Editing a nanobody against a nuclear transport factor 2 family protein

The target is a nuclear transport factor 2 family protein from Chitinophagaceae, possibly one domain of it: MNKRNAELQSIKNTITLYIGGIYTGDIEMLRKAFHPKAMMYGTSPDNVTIVEIEGLYNFVASHKPLSETGEPHYCFISSIQYAGNAASVEMIGESAYGNDYTNYFQLLKIDGKWVIASKSYNATASKP

The starting binder is a nanobody, numbered sequentially along its chain: EVQLVESGGGLVQAGGSLRLSCVASGIPVRKSVIAWYRQPPGNERDWVATIVGSLTDEADSVKGRFTVSRDNAKNTLYLQMNSLEPEDTATYYCWDIHNNIWGQGTLVTVSS

Structure prediction before any mutation:
Amino acid sequence: MNKRNAELQSIKNTITLYIGGIYTGDIEMLRKAFHPKAMMYGTSPDNVTIVEIEGLYNFVASHKPLSETGEPHYCFISSIQYAGNAASVEMIGESAYGNDYTNYFQLLKIDGKWVIASKSYNATASKP
Amino acid sequence: EVQLVESGGGLVQAGGSLRLSCVASGIPVRKSVIAWYRQPPGNERDWVATIVGSLTDEADSVKGRFTVSRDNAKNTLYLQMNSLEPEDTATYYCWDIHNNIWGQGTLVTVSS
């Protein structure tokens, strides 16, 4: 595997921890995906959210995990781009908690490990 | 504690098929993030495929030939390998990304 493909896979592994953490409700899995100082920015029909990432952990902890509701967790990584130790990932069509999300992640490679430094999203209610 | 055990490896002719199993204990596979990797002789480990939630993804070199799947009742992941090529010769491992636990591996040898 060439160095570019190995780097892209390392970035994907970090996003996979996010996906798994949301699906299972595993907060420690999410903590391994995110930097401790990460921020989350989001829009929904009636709200704008600007919080430290702990807000995501509190939200996930207060809801039944998708693995228990039987709700499919559709996630498509539509792009991964990086330069040096900075990366961006777009994930469209994440279905969770009755909403559809488009997520934009910004990542940094710190001490040899890719971590999510920010997540921004738009949320709309899922159609029945 | 999480433990992963691979099986199903062996000697196979080019063009043949094998199905590898990764049996997990200590965690339900439906709640885990597990990937398949392989290590060709004398080389580094390379990513092969991942399954998490509804997401499946395979490396470009195996896409269309290898399929990853999960059987929650047996707590097992599978790697179905079709149209095998000599370049697929490697020890195949499953890796629990969250817990950083690797299986011991199962050897696949594809002869020409």
């Amino acid at each position: 595997m060439n160095k570019r493909n190995a780097e892209l896979q390392s970035i994907k592994n970090t996003i996979t921890l996010y996906i798994g953490g949301i699906y299972t409700g595993d907060i420690e899995m999410l903590r391994k995906a995110f930097h401790p100082k990460a921020m989350m920015y989001g829009t929904s029909p009636d709200n704008v959210t600007i919080v430290e990432i702990e807000g995501l952990y509190n939200f996930v902890a207060s809801h039944k995990p998708l693995s228990e509701t039987g709700e499919p967790h559709y996630c498509f990584i539509s792009s991964i781009q990086y330069a040096g130790n900075a990366a961006s990932v777009e994930m469209i069509g994440e279905s969770a908690y009755g909403n559809d999300y488009t997520n934009y992640f910004q990542l940094l490679k710190i001490d040899g490990k890719w971590v999510i430094a920010s997540k921004s999203y738009n949320a709309t209610a899922s159609k029945p | 504690e999480v433990q992963l055990v691979e099986s199903g490896g062996g000697l196979v002719q080019a063009g043949g098929s094998l199905r590898l199993s990764c049996v997990a204990s200590g965690i339900p596979v439906r709640k885990s993030v597990i990937a398949w990797y392989r290590q060709p002789p004398g080389n580094e480990r390379d990513w092969v495929a991942t399954i998490v939630g509804s997401l499946t993804d395979e490396a470009d070199s195996v896409k269309g030939r290898f399929t990853v799947s999960r059987d929650n009742a047996k707590n097992t992941l599978y790697l179905q390998m079709n149209s095998l090529e000599p370049e697929d010769t490697a020890t195949y491992y499953c890796w629990d990304i969250h817990n950083n636990i690797w299986g011991q591996g199962t050897l696949v040898t594809v002869s020409s």

All structures and outcomes here are predicted by computation, and none has been checked by experiment.

Q: The binder's His98, in the CDR3 loop, rests against target Met29 and Lys32 and makes a backbone hydrogen bond with Lys32. Is predicted binding preserved, improved or reduced following His98Val?

A: Greatly reduced. Valine keeps the Met29 contact and the hydrogen bond but stops packing against Lys32, probably because it is too short. The starting design remains the parent, the best design so far, on which each step builds.

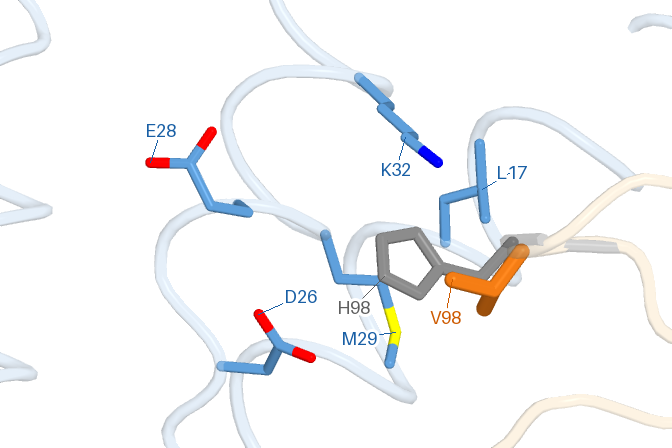
His98Val near target Met29 and Lys32, with the old side chain gray, the new one orange and target residues blue. These views use one predicted model apiece and draw its polar contacts as dashes; the text goes by what most predictions agree on, which may be fewer bonds.

Q: Gly53 in the binder's CDR2 only grazes target Tyr23. Should the Gly53Ala variant retain, exceed or fall short of the parent's predicted binding?

A: It should exceed it. The added methyl group sits against Tyr23, likely filling a small gap beside the aromatic ring. This variant becomes the parent.

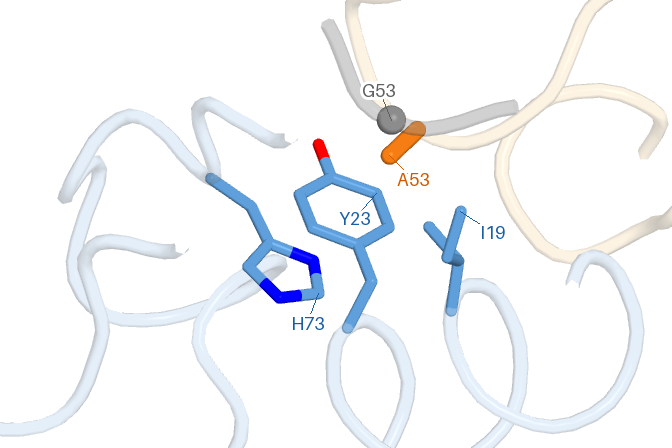
Gly53Ala with target Ile19, Tyr23 and His73.

Q: Val33 in the binder's CDR1 lies against Thr16 and Met29 on the target's helices. Is Val33Ile predicted to be good or bad for binding?

A: Very bad. Isoleucine keeps both contacts and also reaches target Leu17 and Gly20. Touching more residues need not mean fitting better, and the extra carbon may crowd a space that valine already fills.

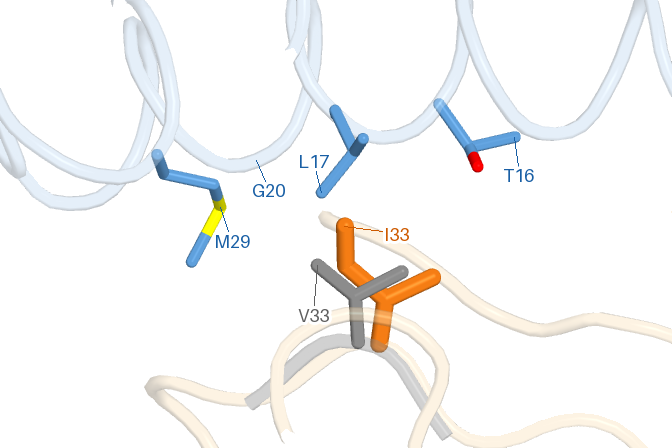
Val33Ile with target Thr16, Leu17, Gly20 and Met29.

Q: In the parent carrying Ala53, binder His98 still meets target Met29 and Lys32. Is predicted binding enhanced by His98Val in this setting?

A: No, it is sharply diminished. Packing against Lys32 is lost again, and binder Val33 leaves Met29. Binder Ser54 gains packing and a backbone hydrogen bond with target Pro72, which apparently cannot compensate.

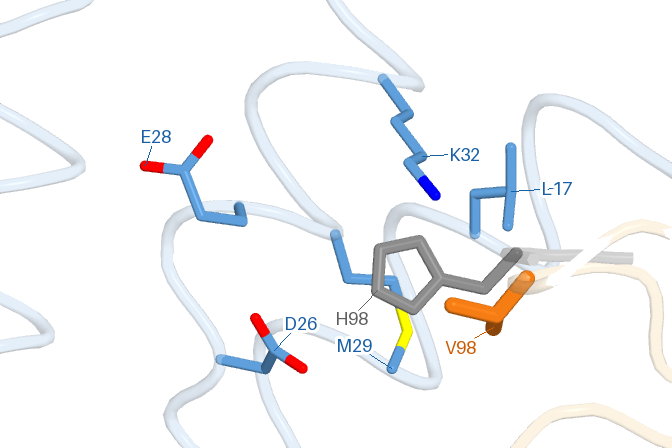
His98Val with target Leu17, Met29 and Lys32.

Q: Asp57 in the binder's CDR2 forms a salt bridge with target Lys12. Should the Asp57Trp variant be expected to bind worse than the parent?

A: No, about the same. Tryptophan spreads across target Lys12, Ile19 and Ile77, and binder Leu55 now meets Ile19. The new nonpolar contact plausibly offsets the lost charge pair. With no clear gain, Asp57 stays.

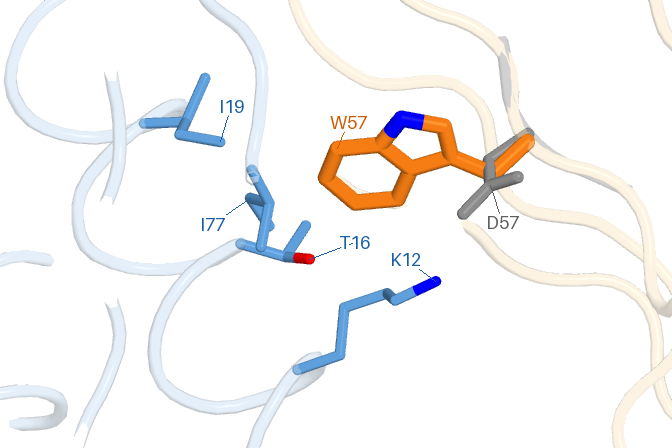
Asp57Trp with target Lys12, Ile19 and Ile77.

Q: Binder Val33 sits against target Thr16 and Met29. Is modelled binding preserved, improved or reduced following Val33Gly?

A: Reduced. Glycine hardly reaches Thr16 and loses Met29, although binder Ile97 picks up contact with Thr16. Since both a larger and a smaller residue fare worse, valine seems well sized for this spot.

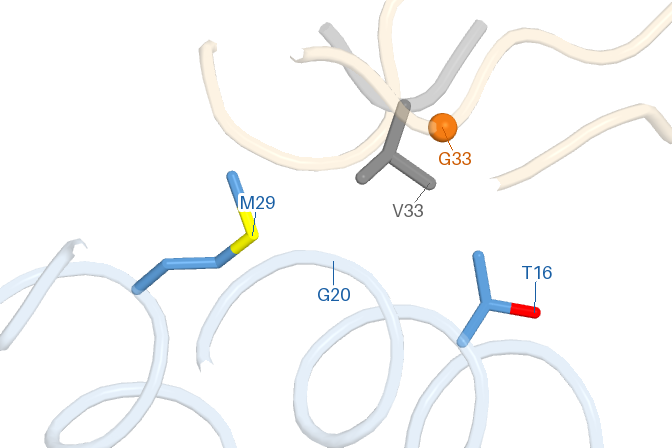
Val33Gly with target Thr16, Gly20 and Met29.

Q: Trp95 in the binder's CDR3 just brushes target Asn13. Does the Trp95Leu variant retain, exceed or fall short of the parent's computed binding?

A: It falls short. Leucine makes no stable contact with the target. Losing so light a touch hardly explains the result; the large ring may also support the binder's own loop.

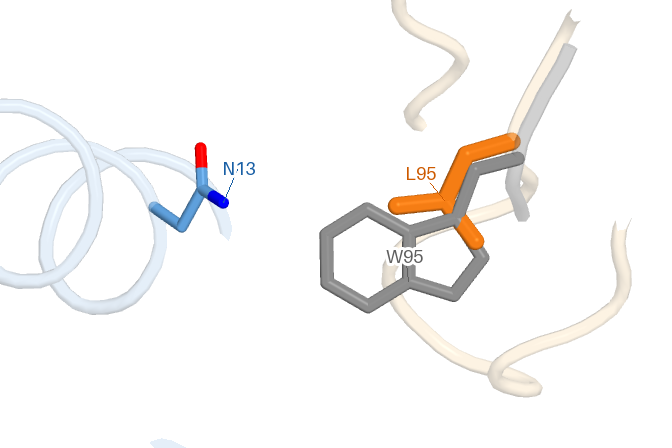
Trp95Leu beside target Asn13.

Q: Ile97 in the binder's CDR3 nestles against Asn13 and Leu17 on a target helix. Good or bad for predicted binding: Ile97Trp?

A: Very bad. The variant cannot be placed reliably on the target, so its contacts are unknown. A rigid double ring is probably too bulky this close to the helix.

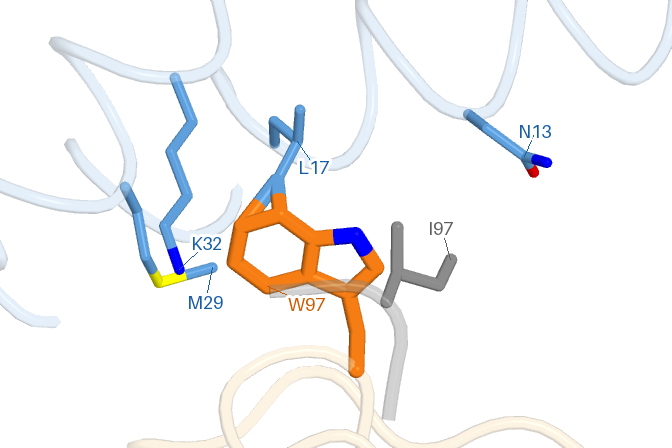
Ile97Trp with target Asn13, Leu17, Met29 and Lys32.

Q: Binder His98 lays its ring against target Met29 and Lys32. Is binding expected to be enhanced by His98Trp?

A: No, it is heavily diminished, and no dependable bound arrangement emerges. Being aromatic is evidently not enough here, and tryptophan may outgrow the available room.

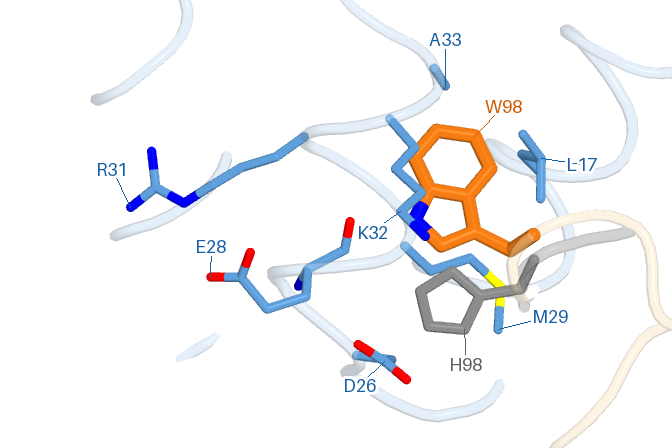
His98Trp, overlaid on the parent's pose, near target Met29 and Lys32.

Q: Binder His98 both packs against and hydrogen-bonds with the positively charged target Lys32. Should the His98Asp variant be predicted to bind worse than the parent?

A: Yes, far worse, and its position on the target is uncertain. An acid near a lysine can look attractive, but aspartate is short and probably a poor partner for the nonpolar Met29.

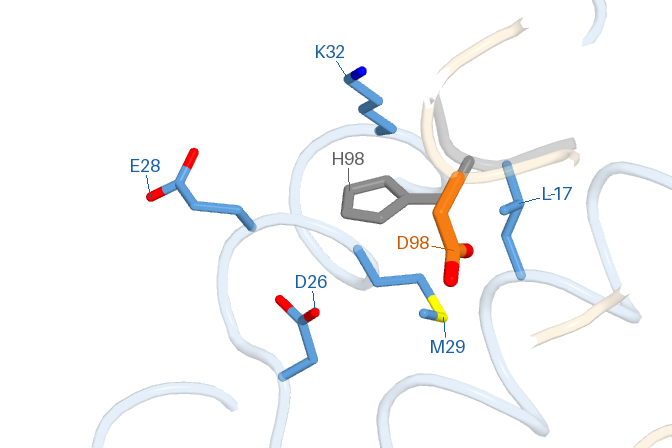
His98Asp, overlaid on the parent's pose, near target Met29 and Lys32.

Q: Binder Ala53 touches target Tyr23. Is predicted binding preserved, improved or reduced following Ala53Ile?

A: Severely reduced. Isoleucine still leans on Tyr23 and finds no new partner. The contacts alone do not explain the drop, but a gap that suits a methyl group may be too tight for a branched side chain.

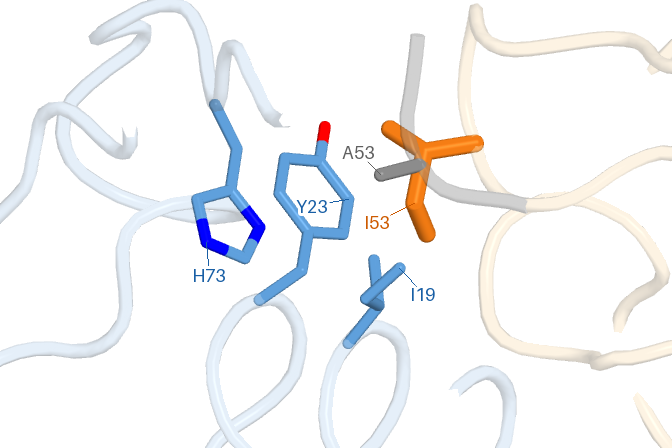
Ala53Ile with target Ile19, Tyr23 and His73.

Q: Binder Ile97 lies along target Asn13 and Leu17. Should the Ile97Phe variant retain, exceed or fall short of the parent's modelled binding?

A: It should fall far short, with no trustworthy placement on the target. Together with the tryptophan result, this suggests that the site has little room for an aromatic ring.

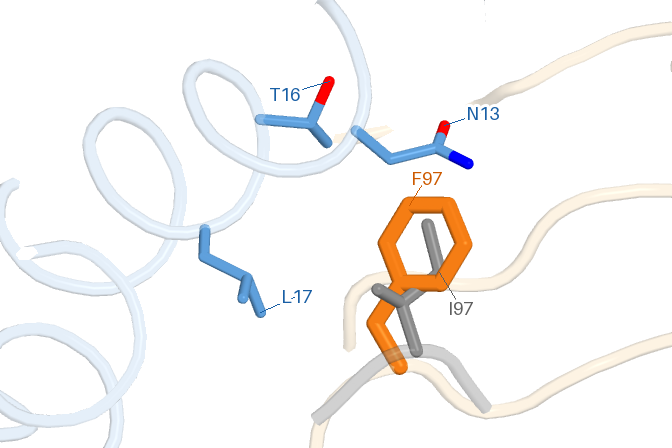
Ile97Phe, overlaid on the parent's pose, near target Asn13, Thr16 and Leu17.

Q: In the binder's CDR2, Val52 meets target Thr16 and Ile19, and Ala53 meets Tyr23, while Ser54 and Leu55 skim His73 and Cys75 respectively. Are Val52Pro, Ala53Ser, Ser54Tyr and Leu55Ile together predicted to be good or bad for binding?

A: Very bad. The complex cannot be modelled with confidence. Proline could distort the loop and tyrosine could crowd it, but no edit can be singled out.

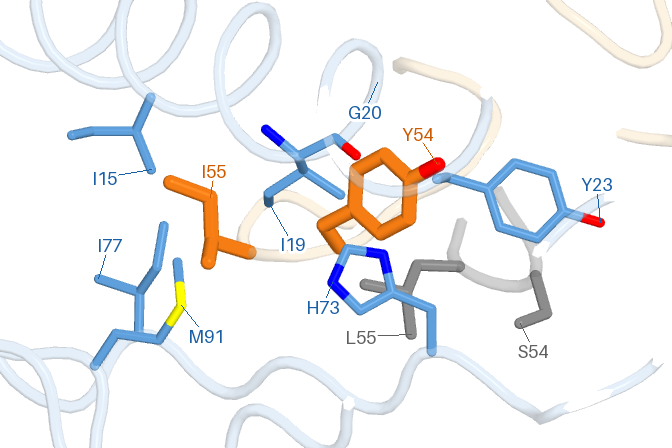
Ser54Tyr and Leu55Ile, overlaid on the parent's pose, near target Ile19, Tyr23, His73 and Ile77.

Q: Thr50, also in the binder's CDR2, lightly touches target Gln9 and Thr16, while binder Ala53, Ser54 and Leu55 face Tyr23, His73 and Cys75. Is predicted binding enhanced by combining Thr50Gln, Ala53Val, Ser54Phe and Leu55Ile?

A: No, it is strongly diminished. Gln50 hydrogen-bonds to target Gln9 and Thr16, Val53 rests on Tyr23, Phe54 grazes that same ring, and Ile55 settles against Cys75. These contacts do not account for the loss. Branching at position 53 is a suspect, given Ala53Ile, but this step does not isolate it.

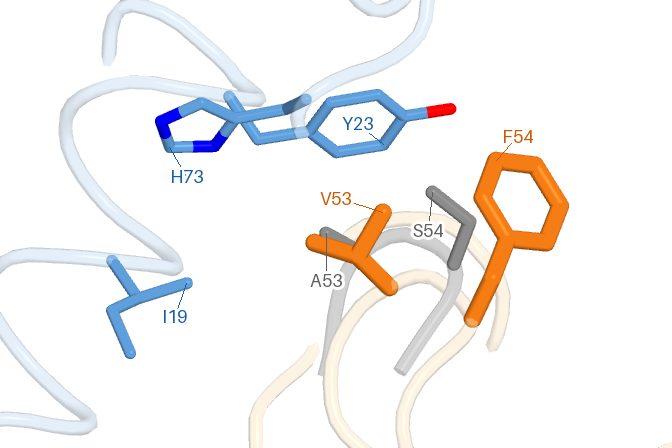
Ala53Val and Ser54Phe with target Ile19, Tyr23 and His73.

Q: Arg30 in the binder's CDR1 makes only glancing contact with target Tyr23. Should the Arg30Ile variant be expected to bind worse than the parent?

A: No, about the same. Isoleucine packs against Tyr23, and binder Ser54 gains contact with target Tyr74, without a clear benefit. Position 30 seems fairly tolerant, and the parent keeps its arginine.

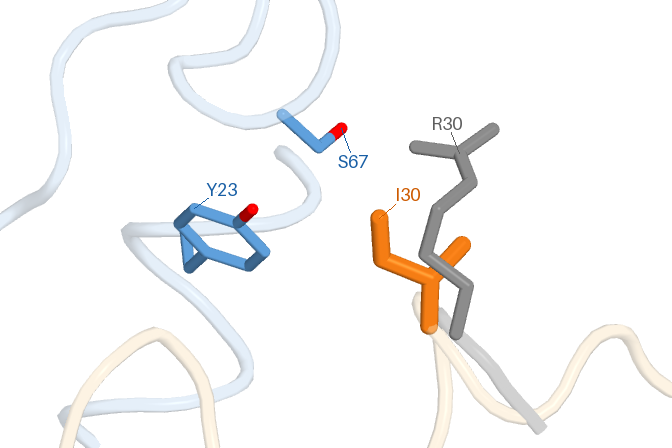
Arg30Ile with target Tyr23 and Ser67.

Q: Binder Leu55 scarcely reaches Cys75 on a target strand. Is computed binding preserved, improved or reduced following Leu55Tyr?

A: Improved. Tyrosine lies against Cys75 and also against Thr16 and Ile19 on the neighboring target helix. Its broad ring likely covers a largely nonpolar patch that leucine leaves unfilled. The new parent carries Ala53 and Tyr55.

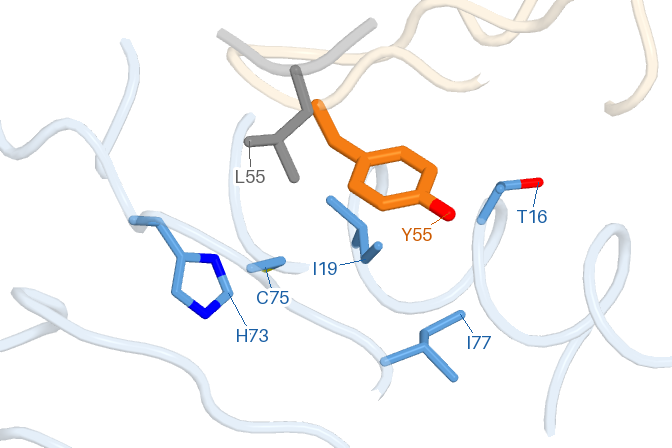
Leu55Tyr with target Thr16, Ile19, Cys75 and Ile77.

Q: In the binder's CDR1, Lys31 rests on target Thr24, and Ile34 has no lasting target contact. In CDR3, Ile97 meets target Asn13 and Leu17, and His98 meets Met29 and Lys32. Should a variant with Lys31Phe, Ile34Leu, Ile97Gln and His98Val retain, exceed or fall short of the parent's predicted binding?

A: It should exceed it, and all four edits are kept. Phe31 covers target Tyr23, Thr24 and Ser67, while Leu34 stays clear of the target. Gln97 preserves the packing of isoleucine and adds hydrogen bonds to target Thr16 and the backbone of Asn13. Val98 holds Met29 but loses Lys32 entirely. Elsewhere in the binder, Thr50 gains packing against Thr16 and Val33 leaves Met29.

The wider reach of Phe31 and the hydrogen bonds of Gln97 are plausible contributors, though neither is tested alone. His98Val is strongly unfavorable by itself in both earlier parents, so its cost is either outweighed or altered by the changes around it.

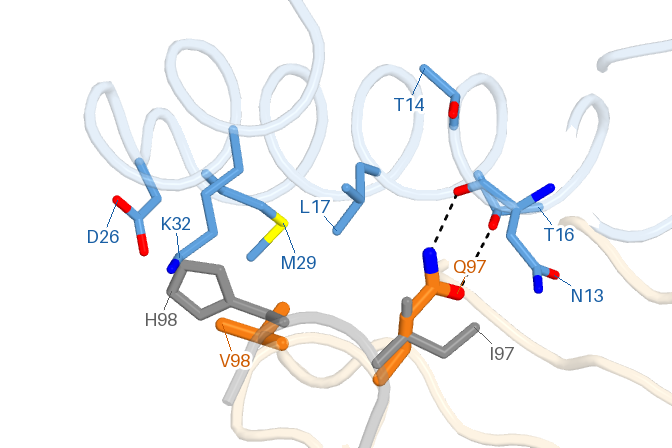
Ile97Gln and His98Val with target Asn13, Thr16, Leu17, Met29 and Lys32.

The best design overall carries Lys31Phe, Ile34Leu, Gly53Ala, Leu55Tyr, Ile97Gln and His98Val. It has a confidently modelled interface and is predicted to bind far better than the starting nanobody.

Its sequence is: EVQLVESGGGLVQAGGSLRLSCVASGIPVRFSVLAWYRQPPGNERDWVATIVASYTDEADSVKGRFTVSRDNAKNTLYLQMNSLEPEDTATYYCWDQVNNIWGQGTLVTVSS

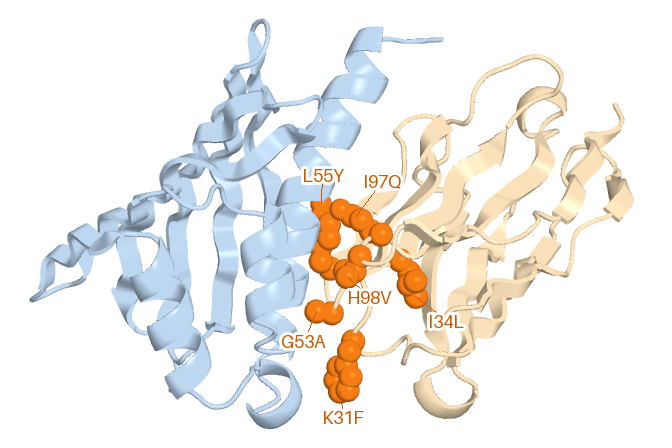
The whole final complex, with the target pale blue, the binder pale orange and side chains that differ from the start as orange spheres.

Q: What do the predictions favor in a binder for this target?

A: They favor closely fitted side chains along the target's helical face, around Asn13, Thr16, Leu17, Ile19, Tyr23 and Met29. On the binder, that means valine at 33 against Thr16, a small alanine at 53 against Tyr23, and tyrosine at 55 spanning helix and strand. Trp95 is worth keeping. Phenylalanine at 31 and hydrogen-bonding glutamine at 97 are supported as part of a group with Leu34 and Val98; outside that group, histidine is preferred at 98.

The best design also retains binder Val52 against target Thr16 and Ile19, Ser54 hydrogen-bonded to the backbone of Pro72 and His73, and framework Tyr37 and Trp47 at Asn13 and Gln9. Binder positions 30 and 57 appear more flexible, with the latter accepting either a salt bridge to target Lys12 or aromatic packing.

The predictions disfavor isoleucine or glycine at binder position 33, branched bulk at 53, aromatic rings at 97, and tryptophan, aspartate or a lone change to valine at 98. Added size appears to help only where the target leaves room for it.